User: Which surface of TsaE, the tRNA threonylcarbamoyladenosine biosynthesis protein from Spirochaetales, does this 68-residue minibinder cover?

Target: MELLSHSFEETLQWGKKVGKSLKPGDIIALKGDLGAGKTSITKGIAKSLGIEDEITSPTYTIVSEYEGSIPLYHMDMYRISGVEEFEMLGVDELLFGKGITLIEWSERILEYLPEDCKSISIQIMESGVRKIILEGISL

Starting binder: PSLLAQYFAILRAVRNAKTPKERKAAGRQIVRLNNRAARDPDATEEFFEMLEDLRAEGLERYRELKAQ

Predicted complex (target, then binder):
């Protein structure tokens, strides 16, 4: 499913719609280049869950945990070498829980992902418009 | 406790773990310290390098325990 976004606010509104479609235990691969809008869509998902916390992406963060109507886990695997490190950190247990998990750099832990893992990909087009590609997610 | 005090407490937990399960428990502490440091304006890049080293030592210990 392909969506267009012409602004930060529109990307956030798409994130709210996506968040309403998600269920406890969902695992979503979040993809996109730097500045594409991954934080904006994450903010939208968080808002749909009633999360009032400020959503940020500090440089060294591995996992951010937010409480809402459904727990939201935001993982960034950039600094994680692979599945053994993921396991030894004990964060694999979050994937088996009742929260929604958004994972950046999810290819670092491919063995833990469902075969047809849900995904959100955000591309910056030459016009500056964002193309948002949803896989396994229906609005 | 300070960031440094928490770091050394976790390092001891990593080194003293006797089972993979105990080692994973110390791993969750590494993640919590990393989150604390990431939100602390006084945390230095050197401290994050120490955390990288802690994760590397933790991984080596985890592998050793799994091989037993």
């Amino acid at each position: 499913m392909e969506l267009l976004s012409h602004s930060f606010e529109e990307t956030l509104q798409w994130g709210k719609k996506v968040g309403k479609s998600l269920k406890p235990g969902d695992i979503i691969a979040l993809k996109g280049d730097l500045g594409a809008g991954k934080t904006s869509i994450t903010k939208g998902i968080a808002k749909s869950l009633g999360i009032e916390d400020e959503i940020t992406s500090p440089t060294y963060t591995i996992v951010s945990e937010y409480e809402g109507s459904i727990p939201l886990y935001h993982m960034d695997m950039y600094r994680i070498s692979g599945v053994e490190e993921f396991e030894m950190l004990g964060v694999d247990e979050l994937l088996f829980g009742k929260g929604i998990t958004l994972i950046e750099w999810s290819e670092r832990i491919l063995e833990y992902l469902p075969e047809d893992c849900k995904s959100i990909s955000i591309q910056i087009m030459e016009s500056g418009v964002r193309k948002i590609i949803l896989e396994g997610i229906s609005l | 406790p300070s960031l440094l005090a928490q770091y050394f407490a976790i390092l001891r937990a990593v080194r003293n773990a006797k089972t993979p399960k105990e080692r994973k428990a110390a791993g969750r502490q590494i993640v919590r310290l990393n989150n604390r440091a990431a939100r602390d304006p006084d945390a230095t890049e050197e401290f994050f390098e120490m955390l990288e080293d802690l994760r590397a030592e933790g991984l080596e210990r985890y592998r050793e325990l799994k091989a037993q």

Expert: Its second and third helices cover an acidic, largely helical stretch of the target, Glu84 to Leu94, which includes hydrophobic Met88 and Leu89. They also reach neighboring loops and a strand bearing Tyr60, Ile62, Val63 and Arg79. All structures and outcomes here are computed, so experiments might tell a different story.

User: What does the binder substitution Arg23Glu do?

Expert: Predicted affinity rises sharply, making this candidate the incumbent, the design that further substitutions build on. Arg23, in helix 2, rests against target Met88, whereas glutamate only grazes it. Binder Tyr62 gains a hydrogen bond to target Glu87, but other contacts disappear, so the contacts do not explain the size of the gain.

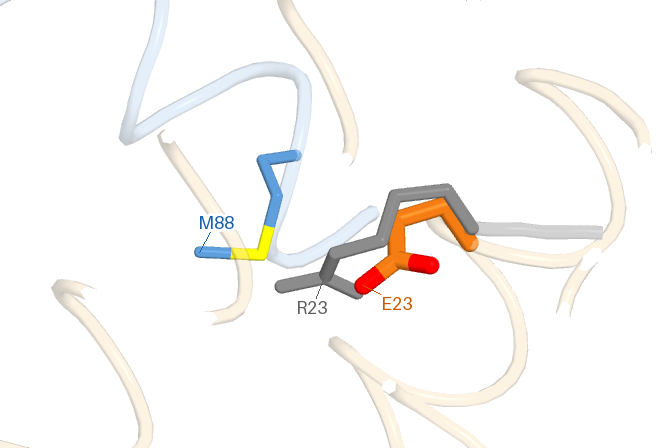
Arg23Glu beside target Met88, with the old side chain gray, the new one orange and the target blue. These views use one predicted model apiece and draw its polar contacts as dashes; the text counts only contacts that most of the models share.

User: What about Val31Ala with Gly58Ala?

Expert: Predicted affinity hardly moves, so the incumbent stays. Shortening binder Val31 loosens its contact with target Val63, Leu89 and Val91, while the new methyl group at 58, in helix 3, meets target Met88. The two effects may cancel.

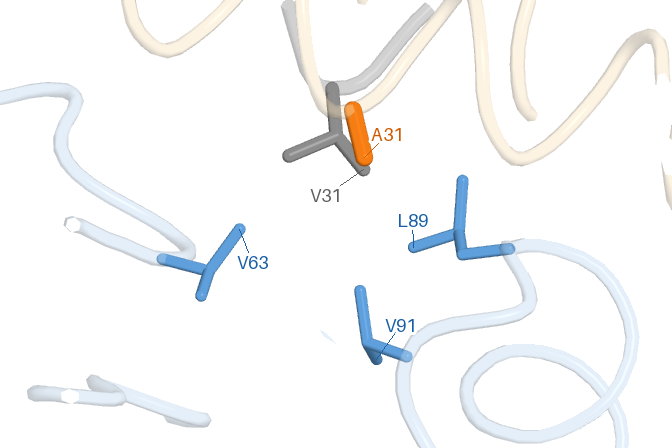
Val31Ala with target Val63, Leu89 and Val91.

User: And Ala38Glu with Glu45Arg?

Expert: The modelled interaction is about as strong, and neither is kept. Glu38 reaches target Pro58 and Tyr60 and hydrogen bonds to that loop's backbone, but binder Ile30 and Asn34 lose packing. Position 45 only brushes target Tyr60 with either charge.

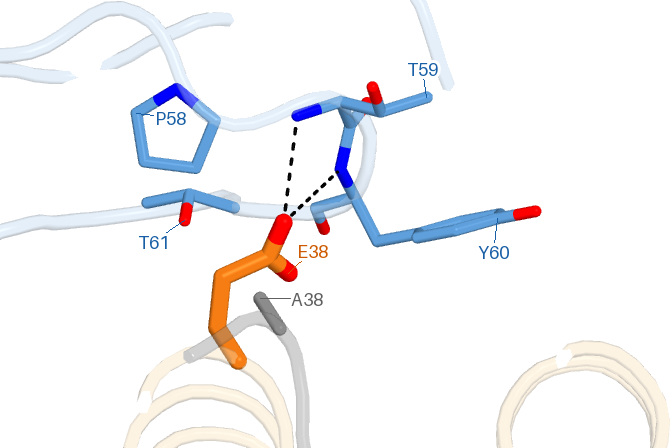
Ala38Glu with target Pro58, Thr59, Tyr60 and Thr61.

User: How does Ala38Gly fare?

Expert: It ties with the incumbent in predicted affinity and is set aside. Alanine merely skims target Pro58, Tyr60 and Thr61, so removing its methyl group probably sacrifices little.

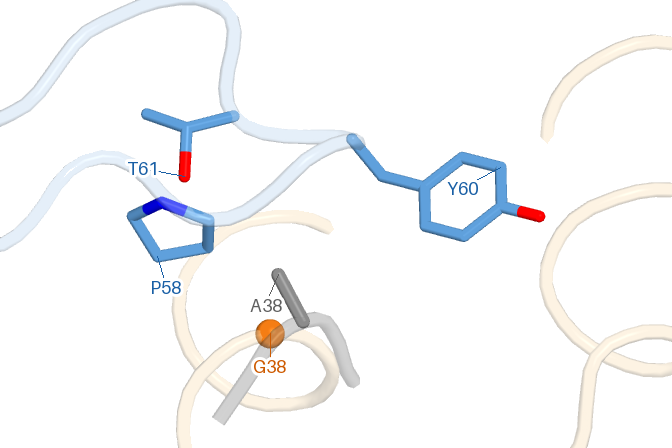
Ala38Gly with target Pro58, Tyr60 and Thr61.

User: What happens with Gly27Leu and Arg55Gln?

Expert: This is a large predicted loss, and the candidate cannot be reliably placed on the target. In the incumbent, Gly27 lies near target Met88 and Leu89, and Arg55 forms a salt bridge with target Glu85. Leucine may crowd that space and glutamine lacks the charge, but their effects cannot be separated.

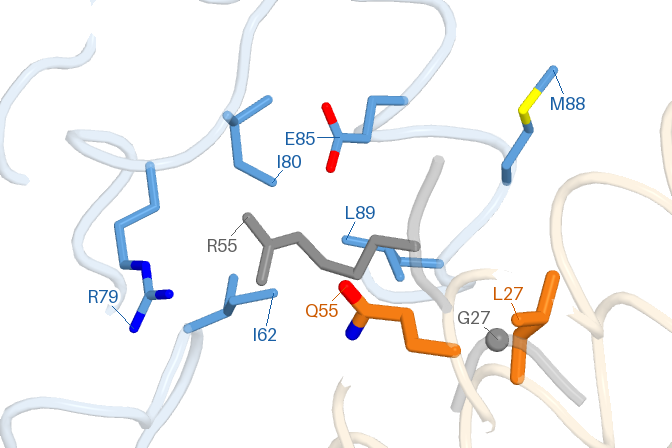
Arg55Gln and Gly27Leu with target residues including Glu85, Met88 and Leu89.

User: And Glu23Ala with Lys24Gln?

Expert: Predicted affinity holds steady, and the incumbent remains. Gln24 gives up lysine's salt bridges to target Asp92 and Glu93 but hydrogen bonds to the backbone of target Glu87, perhaps compensating. Ala23, like glutamate, scarcely reaches target Met88.

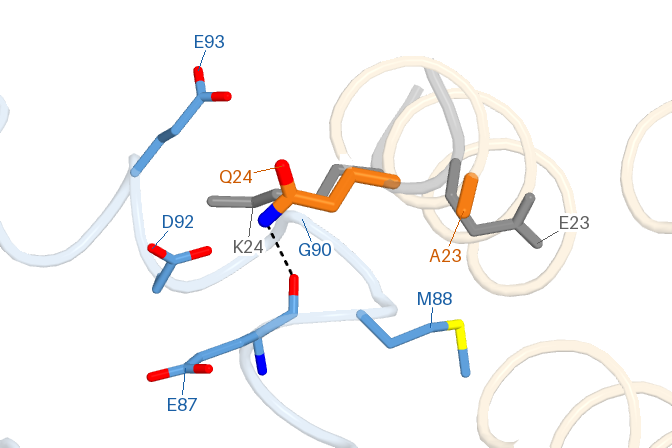
Lys24Gln and Glu23Ala with target Glu87, Met88, Asp92 and Glu93.

User: What do Lys24Arg and Phe48Tyr do?

Expert: They bring no clear predicted gain or loss and are not retained. Both conserve the chemistry: Arg24 still pairs with target Asp92 and Glu93, and Tyr48 still sets an aromatic ring against target Tyr60.

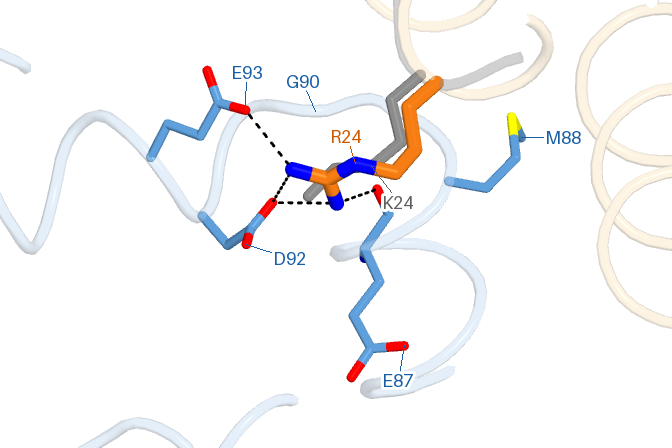
Lys24Arg with target Glu87, Met88, Asp92 and Glu93.

User: How about Ala38Val with Glu52Lys?

Expert: The modelled interaction gets stronger, and this candidate becomes the incumbent. Val38 settles against target Pro58 and Tyr60, which alanine hardly reaches. Position 52 has no lasting target contact before or after, though lysine might suit the generally acidic surface. The added packing is a plausible cause, but neither substitution is tested alone.

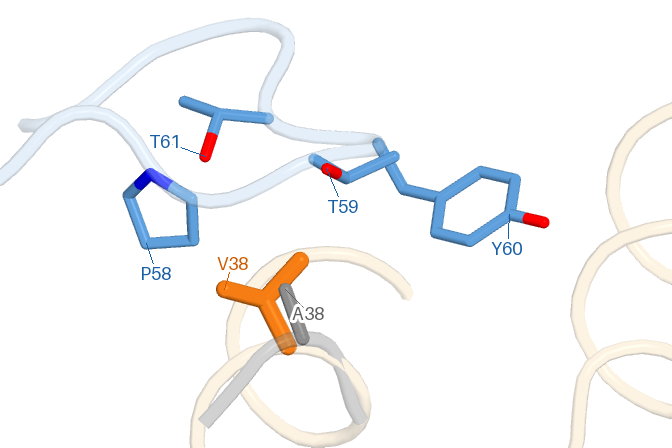
Ala38Val with target Pro58, Thr59, Tyr60 and Thr61.

User: What comes of Gly27Ile with Gly58Tyr?

Expert: Predicted affinity falls steeply, so both glycines stay. The new side chains each contact target Met88, while binder Lys24 loses its packing against target Glu87 and Met88 and its salt bridge to Asp92. The added bulk seems to displace existing interactions.

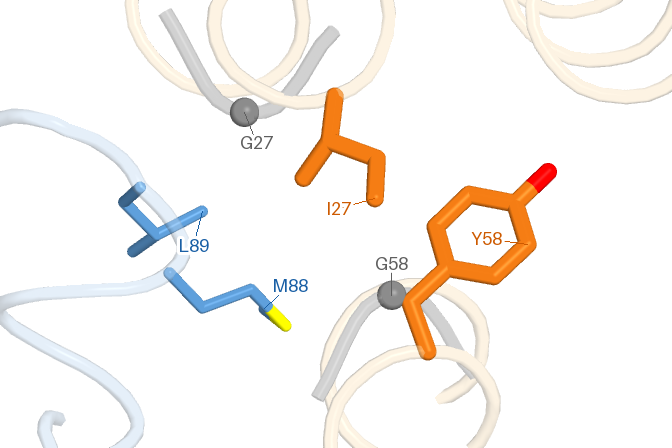
Gly27Ile and Gly58Tyr with target Met88 and Leu89.

User: And Phe8Tyr with Arg32Asp?

Expert: Predicted affinity is higher, and both join the incumbent. Neither position 8, in helix 1, nor 32, in helix 2, makes sustained contact with the target in either form. Binder Arg28 switches its salt bridge from target Glu93 to Glu65. An indirect effect is possible, but the contacts leave the cause unclear.

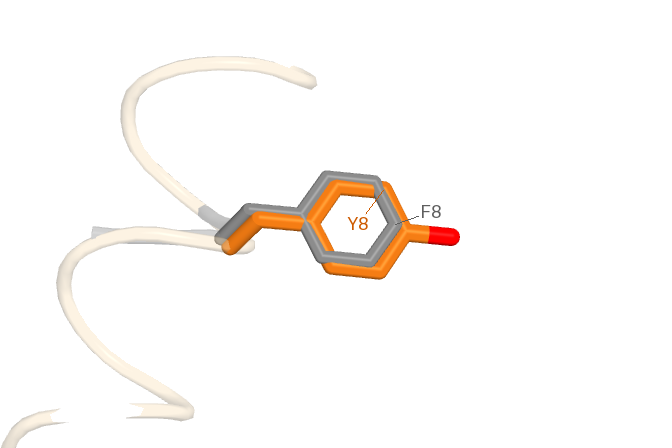
Phe8Tyr, with no target residue near enough to draw.

User: What does Asn34Tyr change?

Expert: Predicted affinity is much the same, so asparagine stays. The ring trades a hydrogen bond to the backbone of target Tyr60 for packing against that residue and still touches Ile62. Binder Arg55 meanwhile loses its contacts with target Ile62 and Leu89.

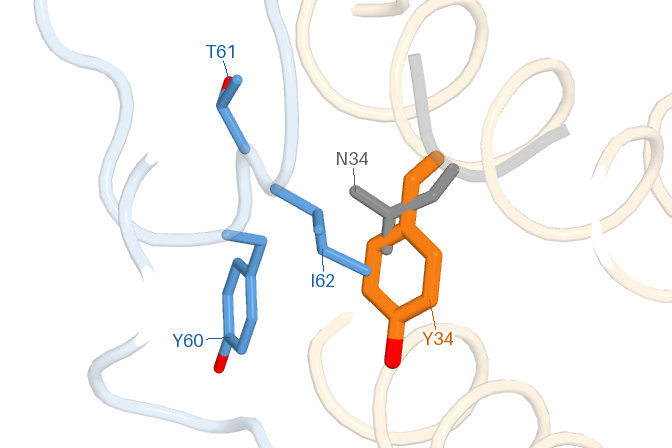
Asn34Tyr with target Tyr60, Thr61 and Ile62.

User: How do Lys24Met and Leu59Tyr fare?

Expert: The modelled interaction gets much weaker, and both are dropped. Met24 preserves packing but cannot form salt bridges with target Asp92 and Glu93. Tyr59 lies against target Glu84 and Glu85 as leucine does, while binder Arg55 loses its hydrogen bond to the backbone of target Arg79. Since the candidate with neutral Gln24 holds level, lost charge may not be the whole explanation.

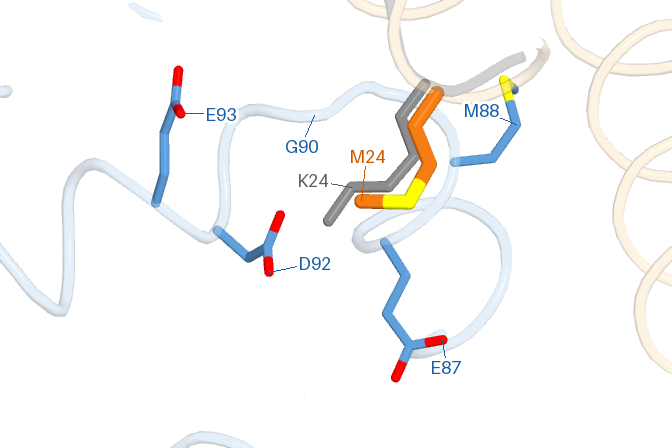
Lys24Met with target Glu87, Met88, Asp92 and Glu93.

User: What about Phe48Tyr with Lys66Glu?

Expert: Predicted affinity is essentially unchanged, and the incumbent stands. Tyr48 preserves the contact with target Tyr60. Glu66 replaces a salt bridge to target Glu87 with a like charge near Glu84 and Glu87. Its place near the binder's end may soften the repulsion, or new contacts between binder Glu45 and target Tyr60 may offset it.

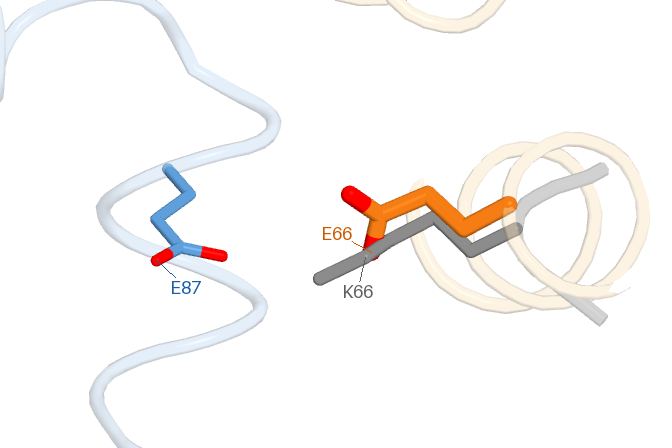
Lys66Glu with target Glu87.

User: And Lys24Glu with Tyr62Val?

Expert: Predicted affinity is far lower, so neither is kept. Glu24 loses the salt bridges to target Asp92 and Glu93, and Val62 loses tyrosine's hydrogen bond and packing with target Glu87. Both still touch target Met88, which suggests that this packing cannot replace pairing with the surrounding acids.

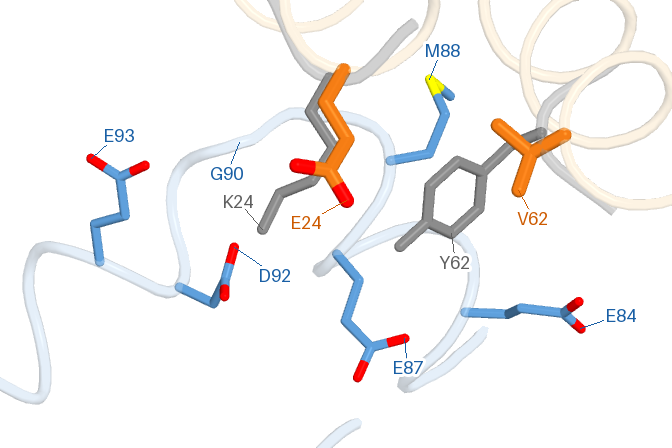
Lys24Glu and Tyr62Val with target Glu87, Met88, Asp92 and Glu93.

User: What follows from Glu45Arg with Arg55Tyr?

Expert: A large predicted loss leaves the incumbent in place. Tyr55 still covers target Ile62 and Leu89, but lacks arginine's salt bridge to Glu85 and hydrogen bond to the Arg79 backbone. Position 55 is the likelier cause, as Glu45Arg hardly contacts the target and also appears in an earlier tie.

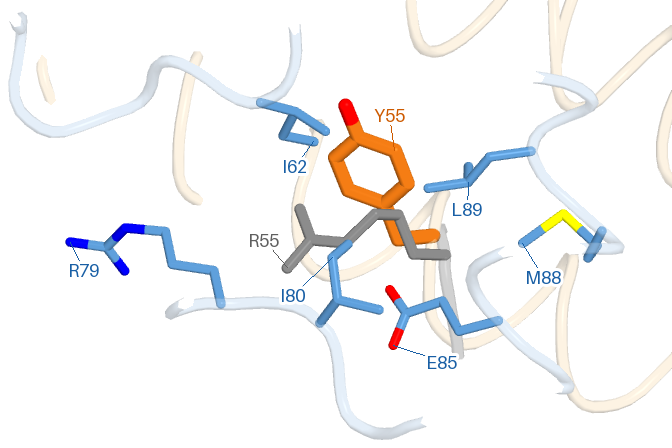
Arg55Tyr with target Ile62, Arg79, Glu85 and Leu89.

User: How about Tyr62Ile with Arg63Tyr?

Expert: Predicted affinity falls, and the pair is discarded. The binder's new Ile62 retains target Met88 but releases Glu87, while Tyr63 touches target Glu84 without arginine's salt bridge. Binder Lys24 and Lys66 also lose contact with Glu87, so a looser hold on this acidic patch may be responsible.

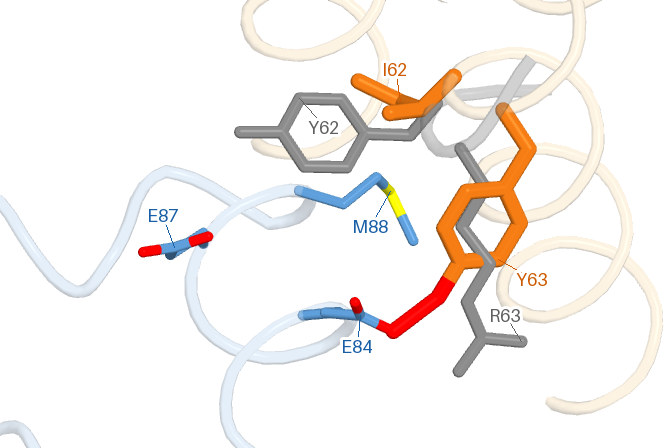
Tyr62Ile and Arg63Tyr with target Glu84, Glu87 and Met88.

User: What do Glu23Met and Lys52Glu do?

Expert: The modelled interaction stays level, and the incumbent is unchanged. Met23 adds contact with target Met88, and position 52 still has no regular partner. Undoing Glu52Lys without evident cost hints that Val38 drives the earlier gain, although Met23 could mask an effect.

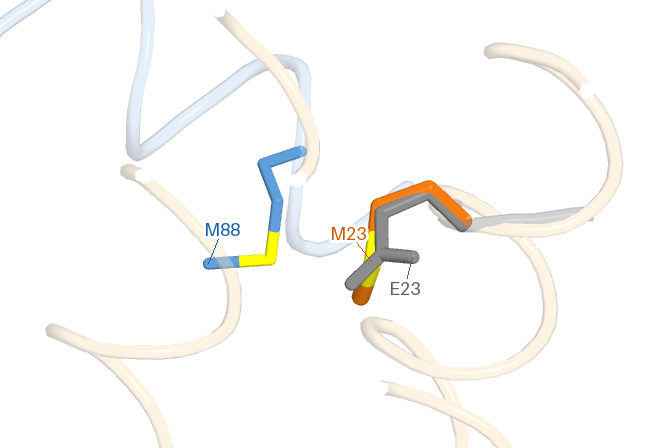
Glu23Met with target Met88.

User: And Phe48Asn with Leu59Ala?

Expert: The modelled interaction gets weaker, so neither carries forward. Asn48 loses the ring's contact with target Tyr60, and Ala59 keeps target Glu85 but no longer packs against Glu84. Both remove nonpolar surface, and either could account for the loss.

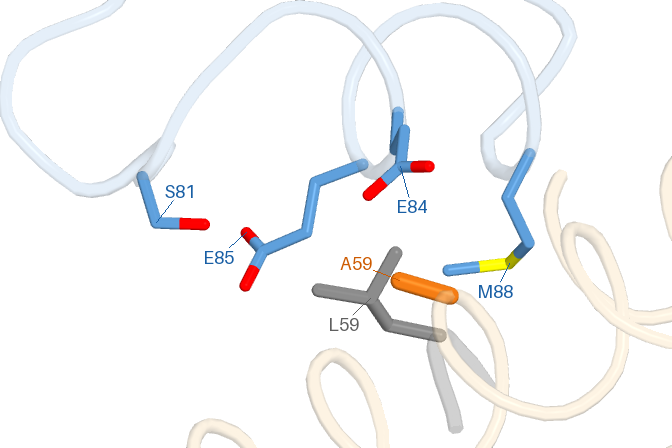
Leu59Ala with target Ser81, Glu84, Glu85 and Met88.

User: What does Arg63Ser do?

Expert: Predicted affinity barely shifts, and arginine stays. Serine offers target Glu84 a hydrogen bond in place of a salt bridge and packing, while binder Tyr62 gains contact with the same residue. A positive charge at 63 therefore appears dispensable.

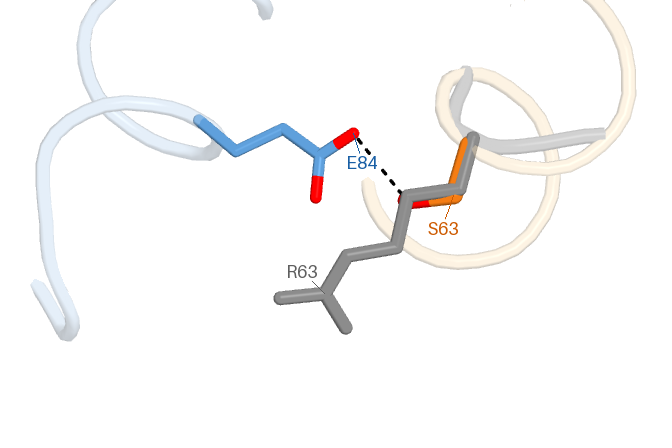
Arg63Ser with target Glu84.

User: Which design comes out best, and what does this target want?

Expert: The incumbent carrying Phe8Tyr, Arg23Glu, Arg32Asp, Ala38Val and Glu52Lys leads, with a confidently modelled interface and much higher predicted affinity than the start.

Its sequence is: PSLLAQYYAILRAVRNAKTPKEEKAAGRQIVDLNNRAVRDPDATEEFFEMLKDLRAEGLERYRELKAQ

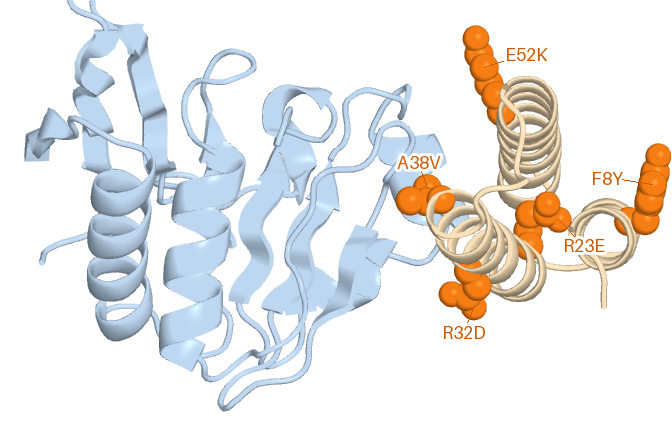
The final complex, with the target pale blue, the binder pale orange and side chains that differ from the start as orange spheres.

The predictions favor side chains that lie against target Met88 or Leu89 while bonding to nearby acids. On the binder, these are arginine at 55, tyrosine at 62 and lysine or arginine at 24, where glutamine also seems tolerated. Around target Tyr60, they favor an aromatic ring at binder position 48 and probably valine at 38. Binder Val31 and Leu59 add nonpolar packing, while Arg28, Asn34 and Asn35 hydrogen bond to the target's backbone. Glutamate is strongly preferred to arginine at 23, whereas positive charge at 63 and 66 looks optional.

The predictions disfavor bulk at binder Gly27, methionine or glutamate at 24, replacing Arg55 or Tyr62, and shrinking 48 and 59 together. These warnings all come from paired substitutions, so each position's share remains an inference.